A binder for this ankyrin repeat domain-containing protein, from a Rickettsiales endosymbiont of Peranema trichophorum, had to cover a chemically mixed surface. Aromatic and aliphatic side chains lay exposed along its helices and loops, with acids and arginines close beside them, so the problem was to bury the greasy patches without stranding a charge.

The target sequence: MMREVDYQLCAACTRGDILEVKKAVLMGANVNCLLGEPIINTIRGTASGQDKKEIIKYLLGQGANLNIGDGIVLTWAVRANDTILVEWLVNTLNMRGIQDDGFPVLDAINHPDILEILLKGGVKVSEEIKEIIYDMDFMHDQTSAIKCMIDDYLLHHN

The starting binder, an 84-residue minibinder: MKLRLKFKNKDEFIREMKKEFYEAYDEIDELLDKNDTDNIPFIREKIKEARIYEAYLADFLSGDSYMLVMRLQMRLYNLEQKAQ

Co-folded model of the target and the binder:
Amino acid sequence: MMREVDYQLCAACTRGDILEVKKAVLMGANVNCLLGEPIINTIRGTASGQDKKEIIKYLLGQGANLNIGDGIVLTWAVRANDTILVEWLVNTLNMRGIQDDGFPVLDAINHPDILEILLKGGVKVSEEIKEIIYDMDFMHDQTSAIKCMIDDYLLHHN
Amino acid sequence: MKLRLKFKNKDEFIREMKKEFYEAYDEIDELLDKNDTDNIPFIREKIKEARIYEAYLADFLSGDSYMLVMRLQMRLYNLEQKAQ
């Protein structure tokens, strides 16, 4: 059962309102309520990238679990098309290897800047997701360079 | 999943992926409504399947598609808690 203060925390995260986030936590909100909804709402919300990082840093300092859903947090950052946040999660917070079964890489296929960050940062895919990525090739306007980058990484570094 | 089937063109592929996505959603919704914990492994795999179709459709779905994934996972989480 979610408490009123947990709803307040989740709403404050969506708005990107750090002061309301801190207030809700001080009033006893659970930073891990549901599948990491406070972190996920922050990523999906309306804040600037810098404000998102500030809120996520605060939540982590209060015990939020970055690895909920075996890395689903990275998937949501990719889906938000937030290049700065993805780079930070991968290279500063060290979300590498297989995250969310490889869905971050799959979701980044149409976002070359994010894809490069993920692949160079050591984010990997399962064999099932690897096969799906190769199958998607005819549906994307990928340059030969990006296609070669995908092939080289998935064949030689995974 | 066998997504290597040949399609005549991009529009046909997108139409087929939309069909598969909504069929997967409807099946997951129906299974979750049964509230039967024996279905948990199957539902988990169907959610992965739906997410794969969603990836093919990223630019062709509304911004609410992220809510679909969260809602399905939330309902599965609630069913998993019942199994404990």
């Amino acid at each position: 059962m979610m408490r009123e203060v947990d709803y307040q925390l989740c709403a404050a995260c969506t708005r990107g309102d750090i002061l309301e986030v801190k207030k809700a936590v001080l009033m006893g909100a659970n930073v891990n309520c549901l599948l990491g909804e406070p972190i996920i709402n922050t990523i999906r919300g309306t804040a600037s990238g810098q404000d998102k990082k500030e809120i996520i840093k605060y939540l982590l300092g209060q015990g939020a679990n970055l690895n909920i859903g075996d890395g689903i947090v990275l998937t949501w950052a990719v889906r938000a098309n937030d290049t700065i946040l993805v780079e930070w999660l991968v290279n500063t917070l060290n979300m590498r290897g297989i995250q969310d079964d490889g869905f971050p890489v799959l979701d980044a296929i149409n976002h070359p800047d994010i894809l490069e960050i993920l692949l160079k940062g050591g984010v990997k895919v399962s064999e099932e997701i690897k096969e799906i990525i190769y199958d998607m090739d005819f549906m994307h306007d990928q340059t030969s360079a990006i296609k070669c980058m995908i092939d080289d990484y998935l064949l030689h570094h995974n | 999943m066998k997504l290597r089937l040949k399609f005549k063109n991009k529009d046909e592929f997108i139409r087929e992926m939309k069909k598969e996505f909504y069929e997967a959603y409807d099946e997951i919704d129906e299974l979750l409504d049964k509230n039967d914990t024996d279905n948990i492994p199957f539902i988990r795999e169907k959610i992965k399947e739906a997410r794969i179709y969603e990836a093919y459709l990223a630019d062709f779905l509304s911004g609410d598609s992220y809510m679909l994934v969260m809602r399905l996972q939330m309902r599965l989480y609630n069913l998993e808690q019942k199994a404990q």

Every structure and outcome here was computed, a model's estimate of binding rather than a measurement. Each design was built on the running best and compared with it, beginning with the starting binder.

The first design was Ile52Phe, in the binder's second helix, where the isoleucine rested against the target's Phe103 and Ile132. According to the prediction, the substitution made the binder far worse at holding the target. No reliable bound arrangement emerged, perhaps because the ring was too bulky for that space.

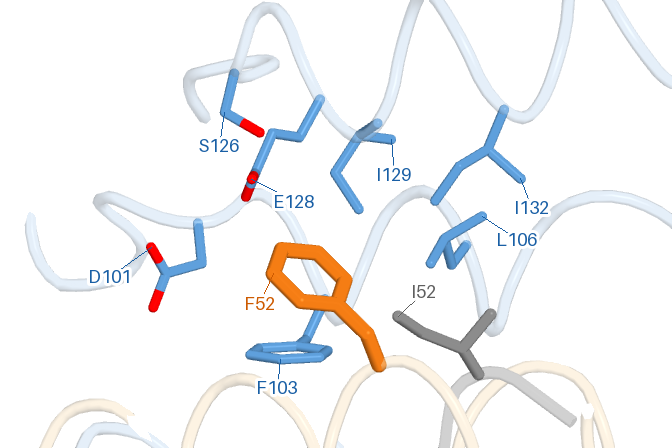
Ile52Phe near the target's Phe103, Leu106 and Ile132, with the old side chain in gray, the new one in orange and target residues in blue. Here and below, any dashes link polar atoms that lie close in one sampled model; a bond that most other predictions lack is treated as absent in the text.

Tyr66Ile/Met70Asp changed two residues of the third helix, both of which lay against the target's Trp76, with the tyrosine also reaching Arg79. It would seem from the model that the pair left affinity about where it was. Ile66 only grazed Arg79, while Asp70 formed a salt bridge with it, hydrogen-bonded to Trp76 and packed against both Trp76 and Ile72. Gains and losses may have cancelled.

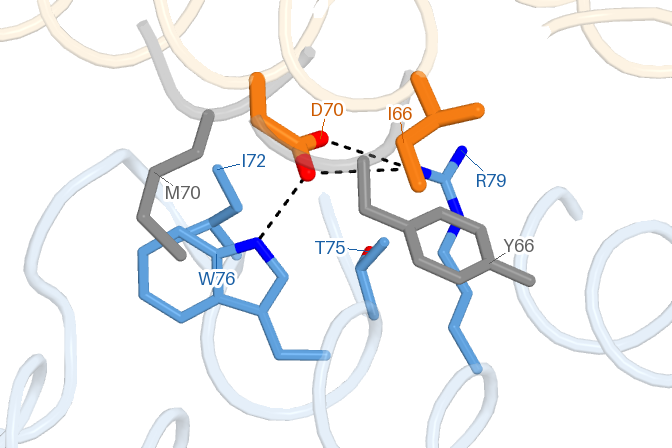
Tyr66Ile/Met70Asp by the target's Ile72, Trp76 and Arg79, with the old binder laid onto the new pose.

Glu54Asp shortened a second-helix acid that formed a salt bridge with the target's Arg79. With this modification, predicted affinity fell. The bridge survived, and elsewhere the binder's Asp59 and Tyr66 picked up the target's Asn110 and Thr75, respectively, while its Met67 left Arg44. The shorter acid may have paired less comfortably, though the contacts did not settle the matter.

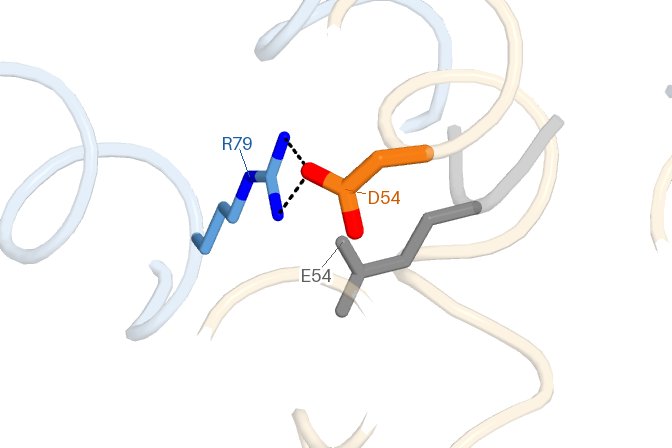
Glu54Asp beside the target's Arg79.

Arg51Ile replaced a second-helix arginine that paired with the target's Asp100 and lay on Phe103, but also sat near the like-charged Arg79. Applied to this binder, it was predicted to be highly detrimental to binding, and the model could not place the binder with confidence. Losing the salt bridge presumably outweighed any relief from repulsion.

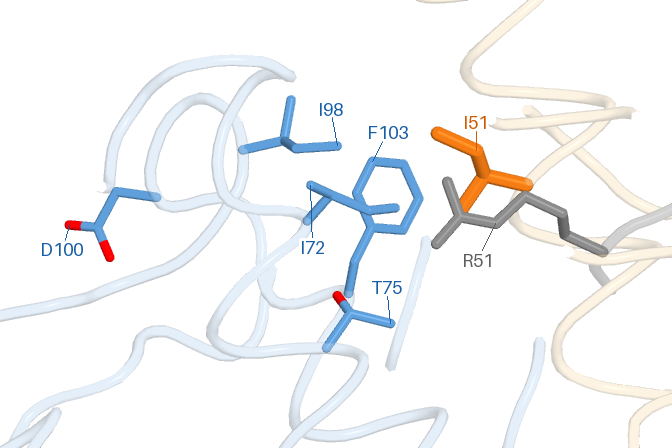
Arg51Ile among the target's Ile72, Asp100 and Phe103.

Leu3Glu put an acid in the binder's N-terminal loop, where the leucine just brushed the target's Asp135. It had essentially no effect on predicted binding. The glutamate found no lasting partner, as might be expected at the rim of the interface. The binder's Met67 again left the target's Arg44, this time without evident cost.

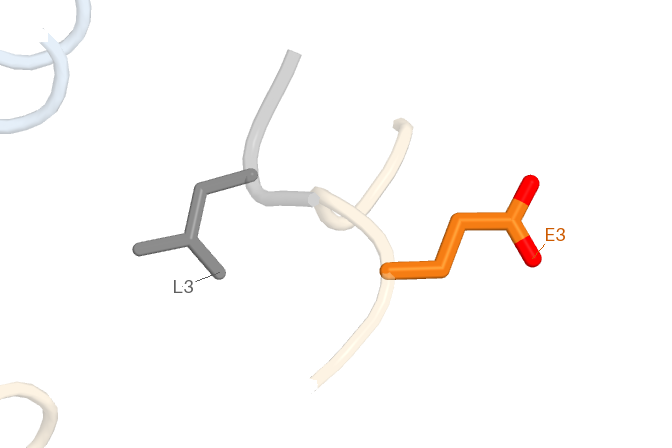
Leu3Glu, with the old binder laid onto the new pose and no target residue near enough to draw.

Glu54Lys reversed the charge of the binder's partner for the target's Arg79. Going by the model, it probably impaired binding severely, and no trustworthy complex was obtained. A lysine would have replaced attraction with repulsion. Taken with the aspartate, this suggested that both the charge and the reach of glutamate mattered.

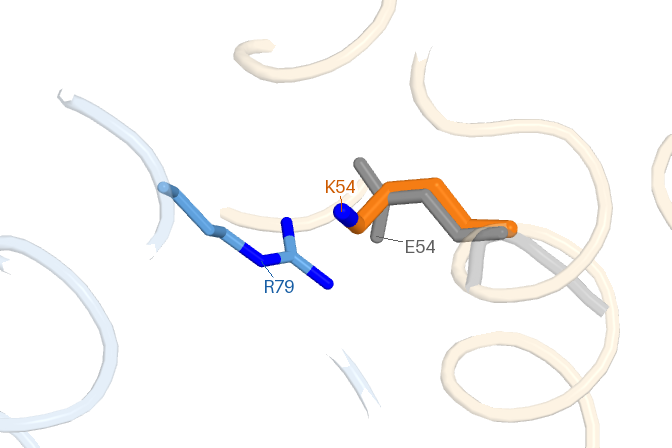
Glu54Lys by the target's Arg79, with the variant laid onto the earlier design's pose.

Ile52Leu kept the size of the side chain lying on the target's Phe103 and Ile132 but moved its branch point. The prediction was that it made the binder worse at holding the target, though less drastically than phenylalanine had. The pose was again uncertain. Since leucine is just as greasy as isoleucine, shape was the likely issue.

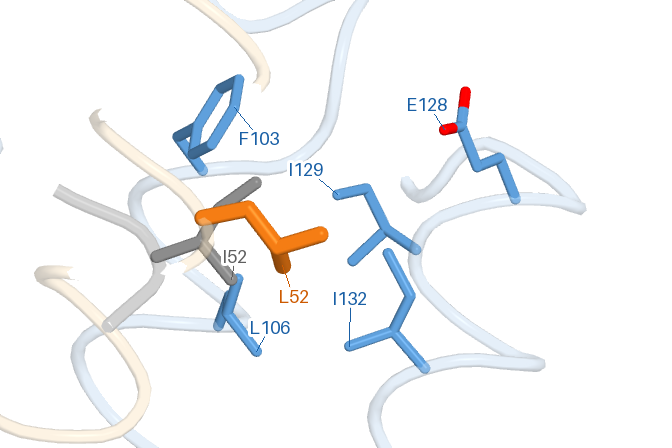
Ile52Leu near the target's Phe103, Leu106 and Ile132.

Arg51Ser put a small polar residue in place of the arginine that engaged the target's Asp100 and Phe103. This appeared to leave computed affinity far lower, with no dependable docking. Serine, like isoleucine, offered neither a positive charge nor a long stem to lay across the ring, which could account for both results.

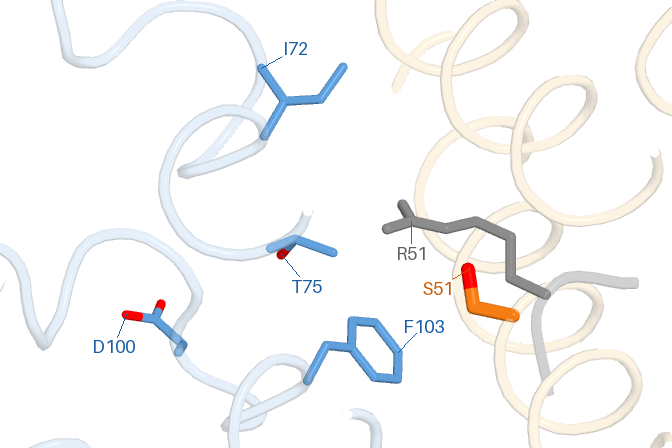
Arg51Ser near the target's Asp100 and Phe103.

Tyr66Gln removed the binder's ring from the target's Trp76 and Arg79. Thus modified, the binder roughly held steady in predicted affinity. Gln66 made a hydrogen bond to Arg79 involving the backbone, which may have compensated for the lost packing. Alternatively, the tyrosine may have contributed little.

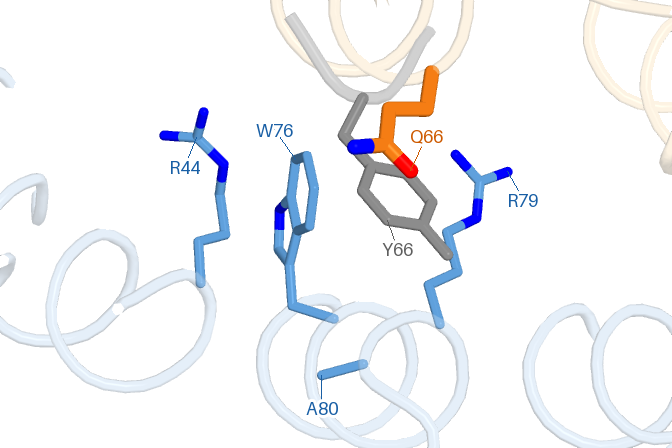
Tyr66Gln near the target's Arg44, Trp76 and Arg79.

Phe7Thr shrank a residue in the binder's N-terminal loop that only skimmed the target's Phe138. The substitution was predicted to be about neutral for binding. Threonine made the same glancing contact, so there had apparently been little to lose.

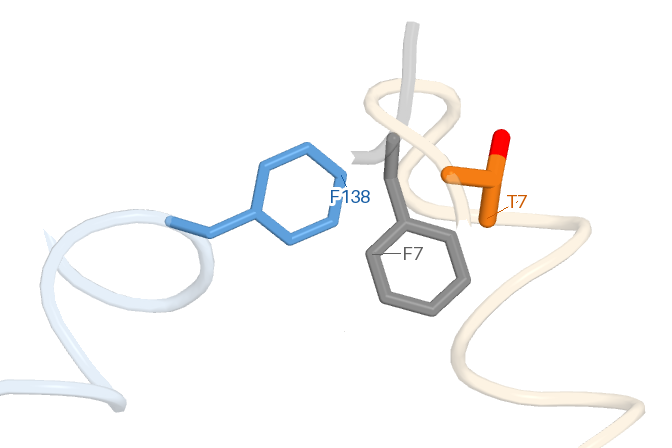
Phe7Thr beside the target's Phe138.

Leu3His returned to the loop leucine at the fringe of the target's Asp135. It left modelled binding much the same, and the histidine made no persistent contact. Elsewhere the binder's Lys48 paired with the target's Asp101 and its Tyr77 settled on Leu35, while its Lys10 came off Met139.

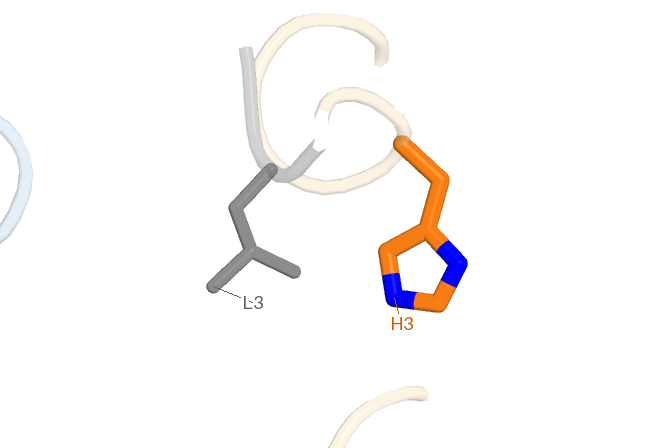
Leu3His, with the old binder laid onto the new pose and no target residue within drawing range.

Met74Asp introduced an acid on the third helix, where the methionine lightly touched the target's Leu34. In the model, it probably impaired binding. The aspartate held no stable contact, and the binder's Met67 slipped off the target's Arg44. A charge may have been unwelcome beside that greasy loop, and aspartate is also a poor helix former.

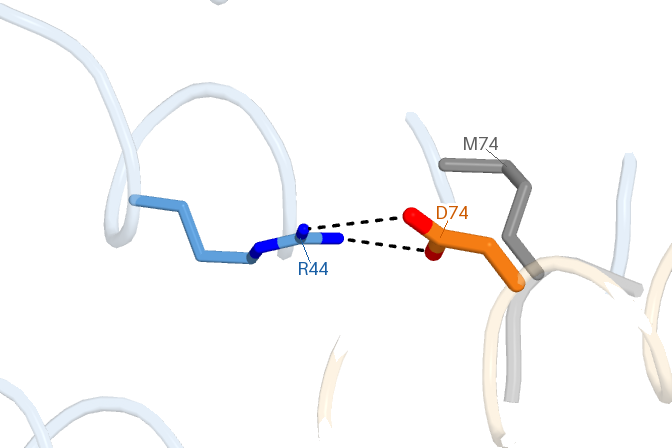
Met74Asp and the target's Arg44, with the old binder laid onto the new pose.

Phe13Ala cut back a first-helix ring that pressed on the target's Phe138 and Met139. According to the prediction, it made the binder better at holding the target, and it became the running best. Ala13 still touched Phe138. The binder's Ile14 lost Met139 and its Tyr66 lost Trp76, while its Lys48 gained a salt bridge to Asp101 and its Tyr77 met Leu35. Removing bulk may have let the binder reseat, but those two gains had also accompanied the neutral Leu3His, so they were not a full explanation.

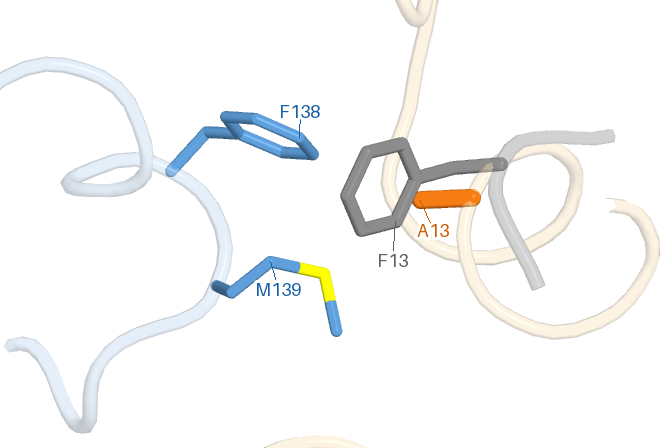
Phe13Ala beside the target's Phe138 and Met139.

Tyr56Gln was made on this Ala13 background, in which the second-helix tyrosine lay against the target's Leu106, Met136, Met139 and His140 and hydrogen-bonded to the histidine. It would seem that the substitution left predicted affinity lower. Glutamine kept only Met136, presumably lacking the broad ring and distant hydroxyl needed to span the patch.

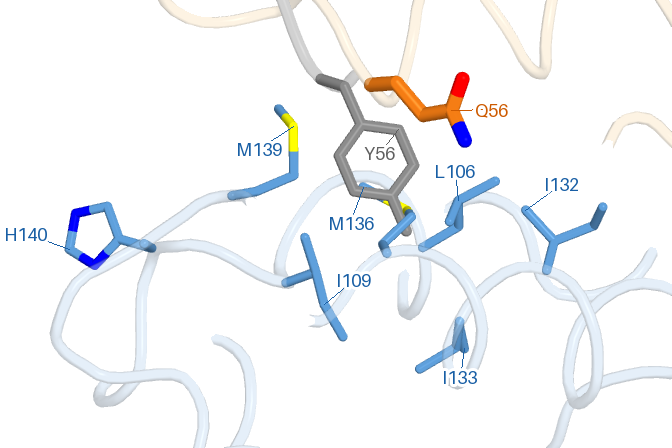
Tyr56Gln among the target's Leu106, Met136, Met139 and His140.

Met70Arg replaced the third-helix methionine resting on the target's Trp76. With this change, computed affinity rose, and the design became the running best. Arg70 kept the tryptophan contact, formed a salt bridge with Glu37 and hydrogen-bonded to the backbone of Leu34 and Leu35. The binder's Ile14 and Tyr66 regained their lost contacts, while its Met74 left Leu35. Arginine probably suited the spot because its stem could pack like methionine while its tip reached polar partners that the earlier aspartate had not.

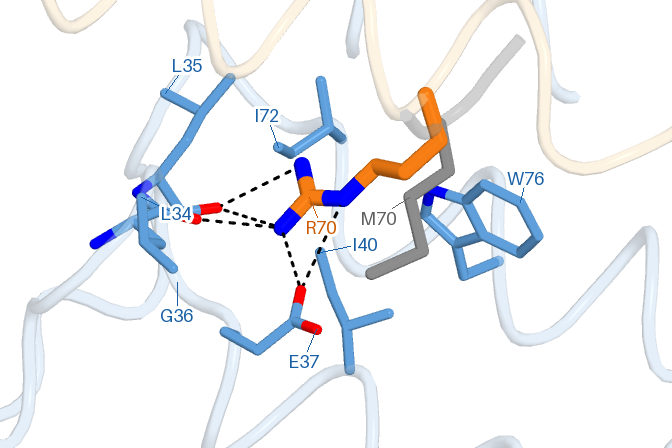
Met70Arg with the target's Leu34, Leu35, Glu37 and Trp76.

Arg51Phe/Gln73Thr altered the arginine on the target's Asp100 and Phe103, together with a third-helix glutamine that scarcely reached Leu35. The pair was predicted to be highly detrimental to binding, and it gave no credible pose. The two effects could not be separated, but the result agreed with every earlier removal of Arg51.

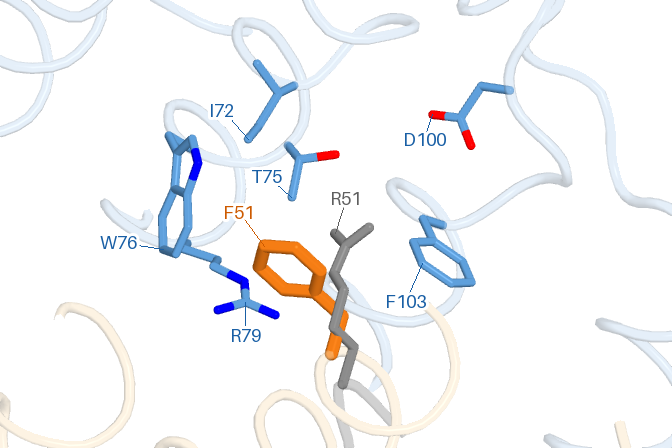
Arg51Phe near the target's Arg79, Asp100 and Phe103.

Ala55His/Met74Ile changed a second-helix alanine touching the target's Leu106 and the methionine that by now lay on Leu34. Together they improved predicted binding, and the design became the running best. His55 packed against Leu106 and Asp107, hydrogen-bonding to the backbone of the former and also to the latter. Ile74 stayed on Leu34, and the binder's Tyr56 gave up Leu106. The histidine's new bonds offered a plausible reason, but neither substitution was tried alone.

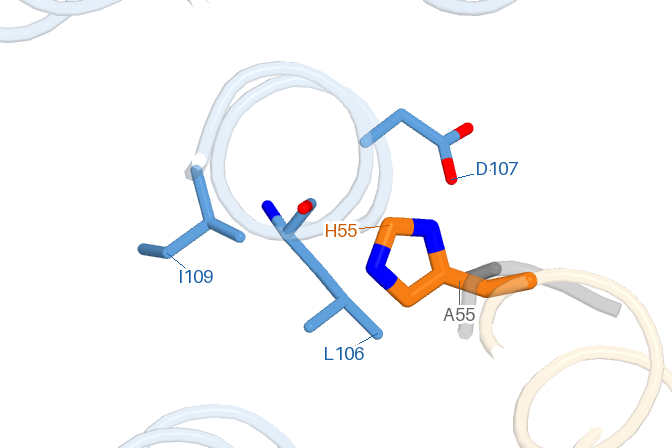
Ala55His beside the target's Leu106, Asp107 and Ile109.

Ile52Val trimmed one carbon from the side chain seated on the target's Phe103 and Ile132. In the model, it probably made no real difference to binding, and the running best stood. Valine kept both contacts. It shares isoleucine's branch at the beta carbon, which leucine and phenylalanine lack, so that shape may have been what the site required, although valine was tried in a later background.

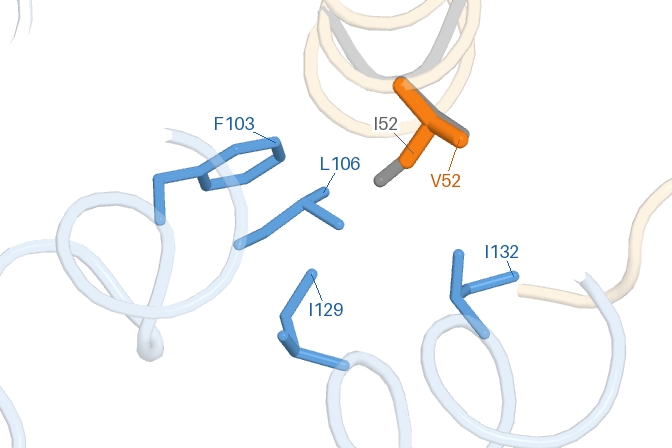
Ile52Val near the target's Phe103, Leu106 and Ile132.

The best design overall carried Phe13Ala/Ala55His/Met70Arg/Met74Ile. It had a confidently modelled interface and was predicted to bind far better than the starting binder.

Its sequence: MKLRLKFKNKDEAIREMKKEFYEAYDEIDELLDKNDTDNIPFIREKIKEARIYEHYLADFLSGDSYMLVRRLQIRLYNLEQKAQ

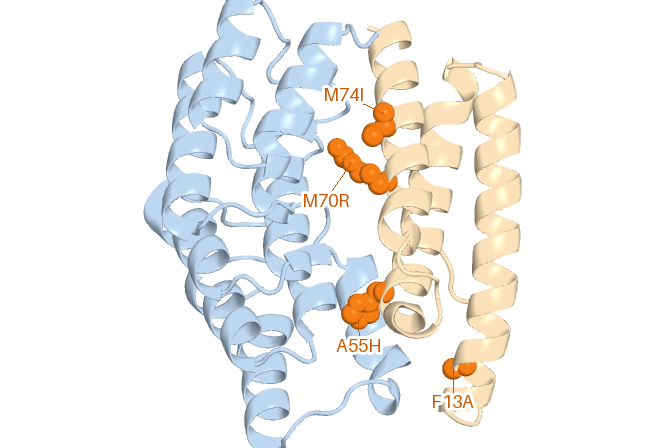
The final complex, with the target in pale blue, the binder in pale orange and side chains that differ from the start as orange spheres.

The predictions favored a binder anchored by its second helix. That meant Arg51 against the target's Asp100 and Phe103, a beta-branched isoleucine or valine at 52 on Phe103 and Ile132, a full-length Glu54 for Arg79, and Tyr56 across Met136, Met139 and His140. Around that core they favored a small residue at binder position 13 by the target's Phe138, and Arg70 reaching over Trp76 to Glu37 and the neighboring backbone. His55 by the target's Leu106 and Asp107 and Ile74 on Leu34 were favored as a pair. Binder positions 3, 7 and 66 tolerated the changes tried. The things to avoid, by these predictions, were removing Arg51, putting leucine or phenylalanine at 52, shortening or reversing the acid at 54, trading the ring at 56 for glutamine, and placing aspartate at 74.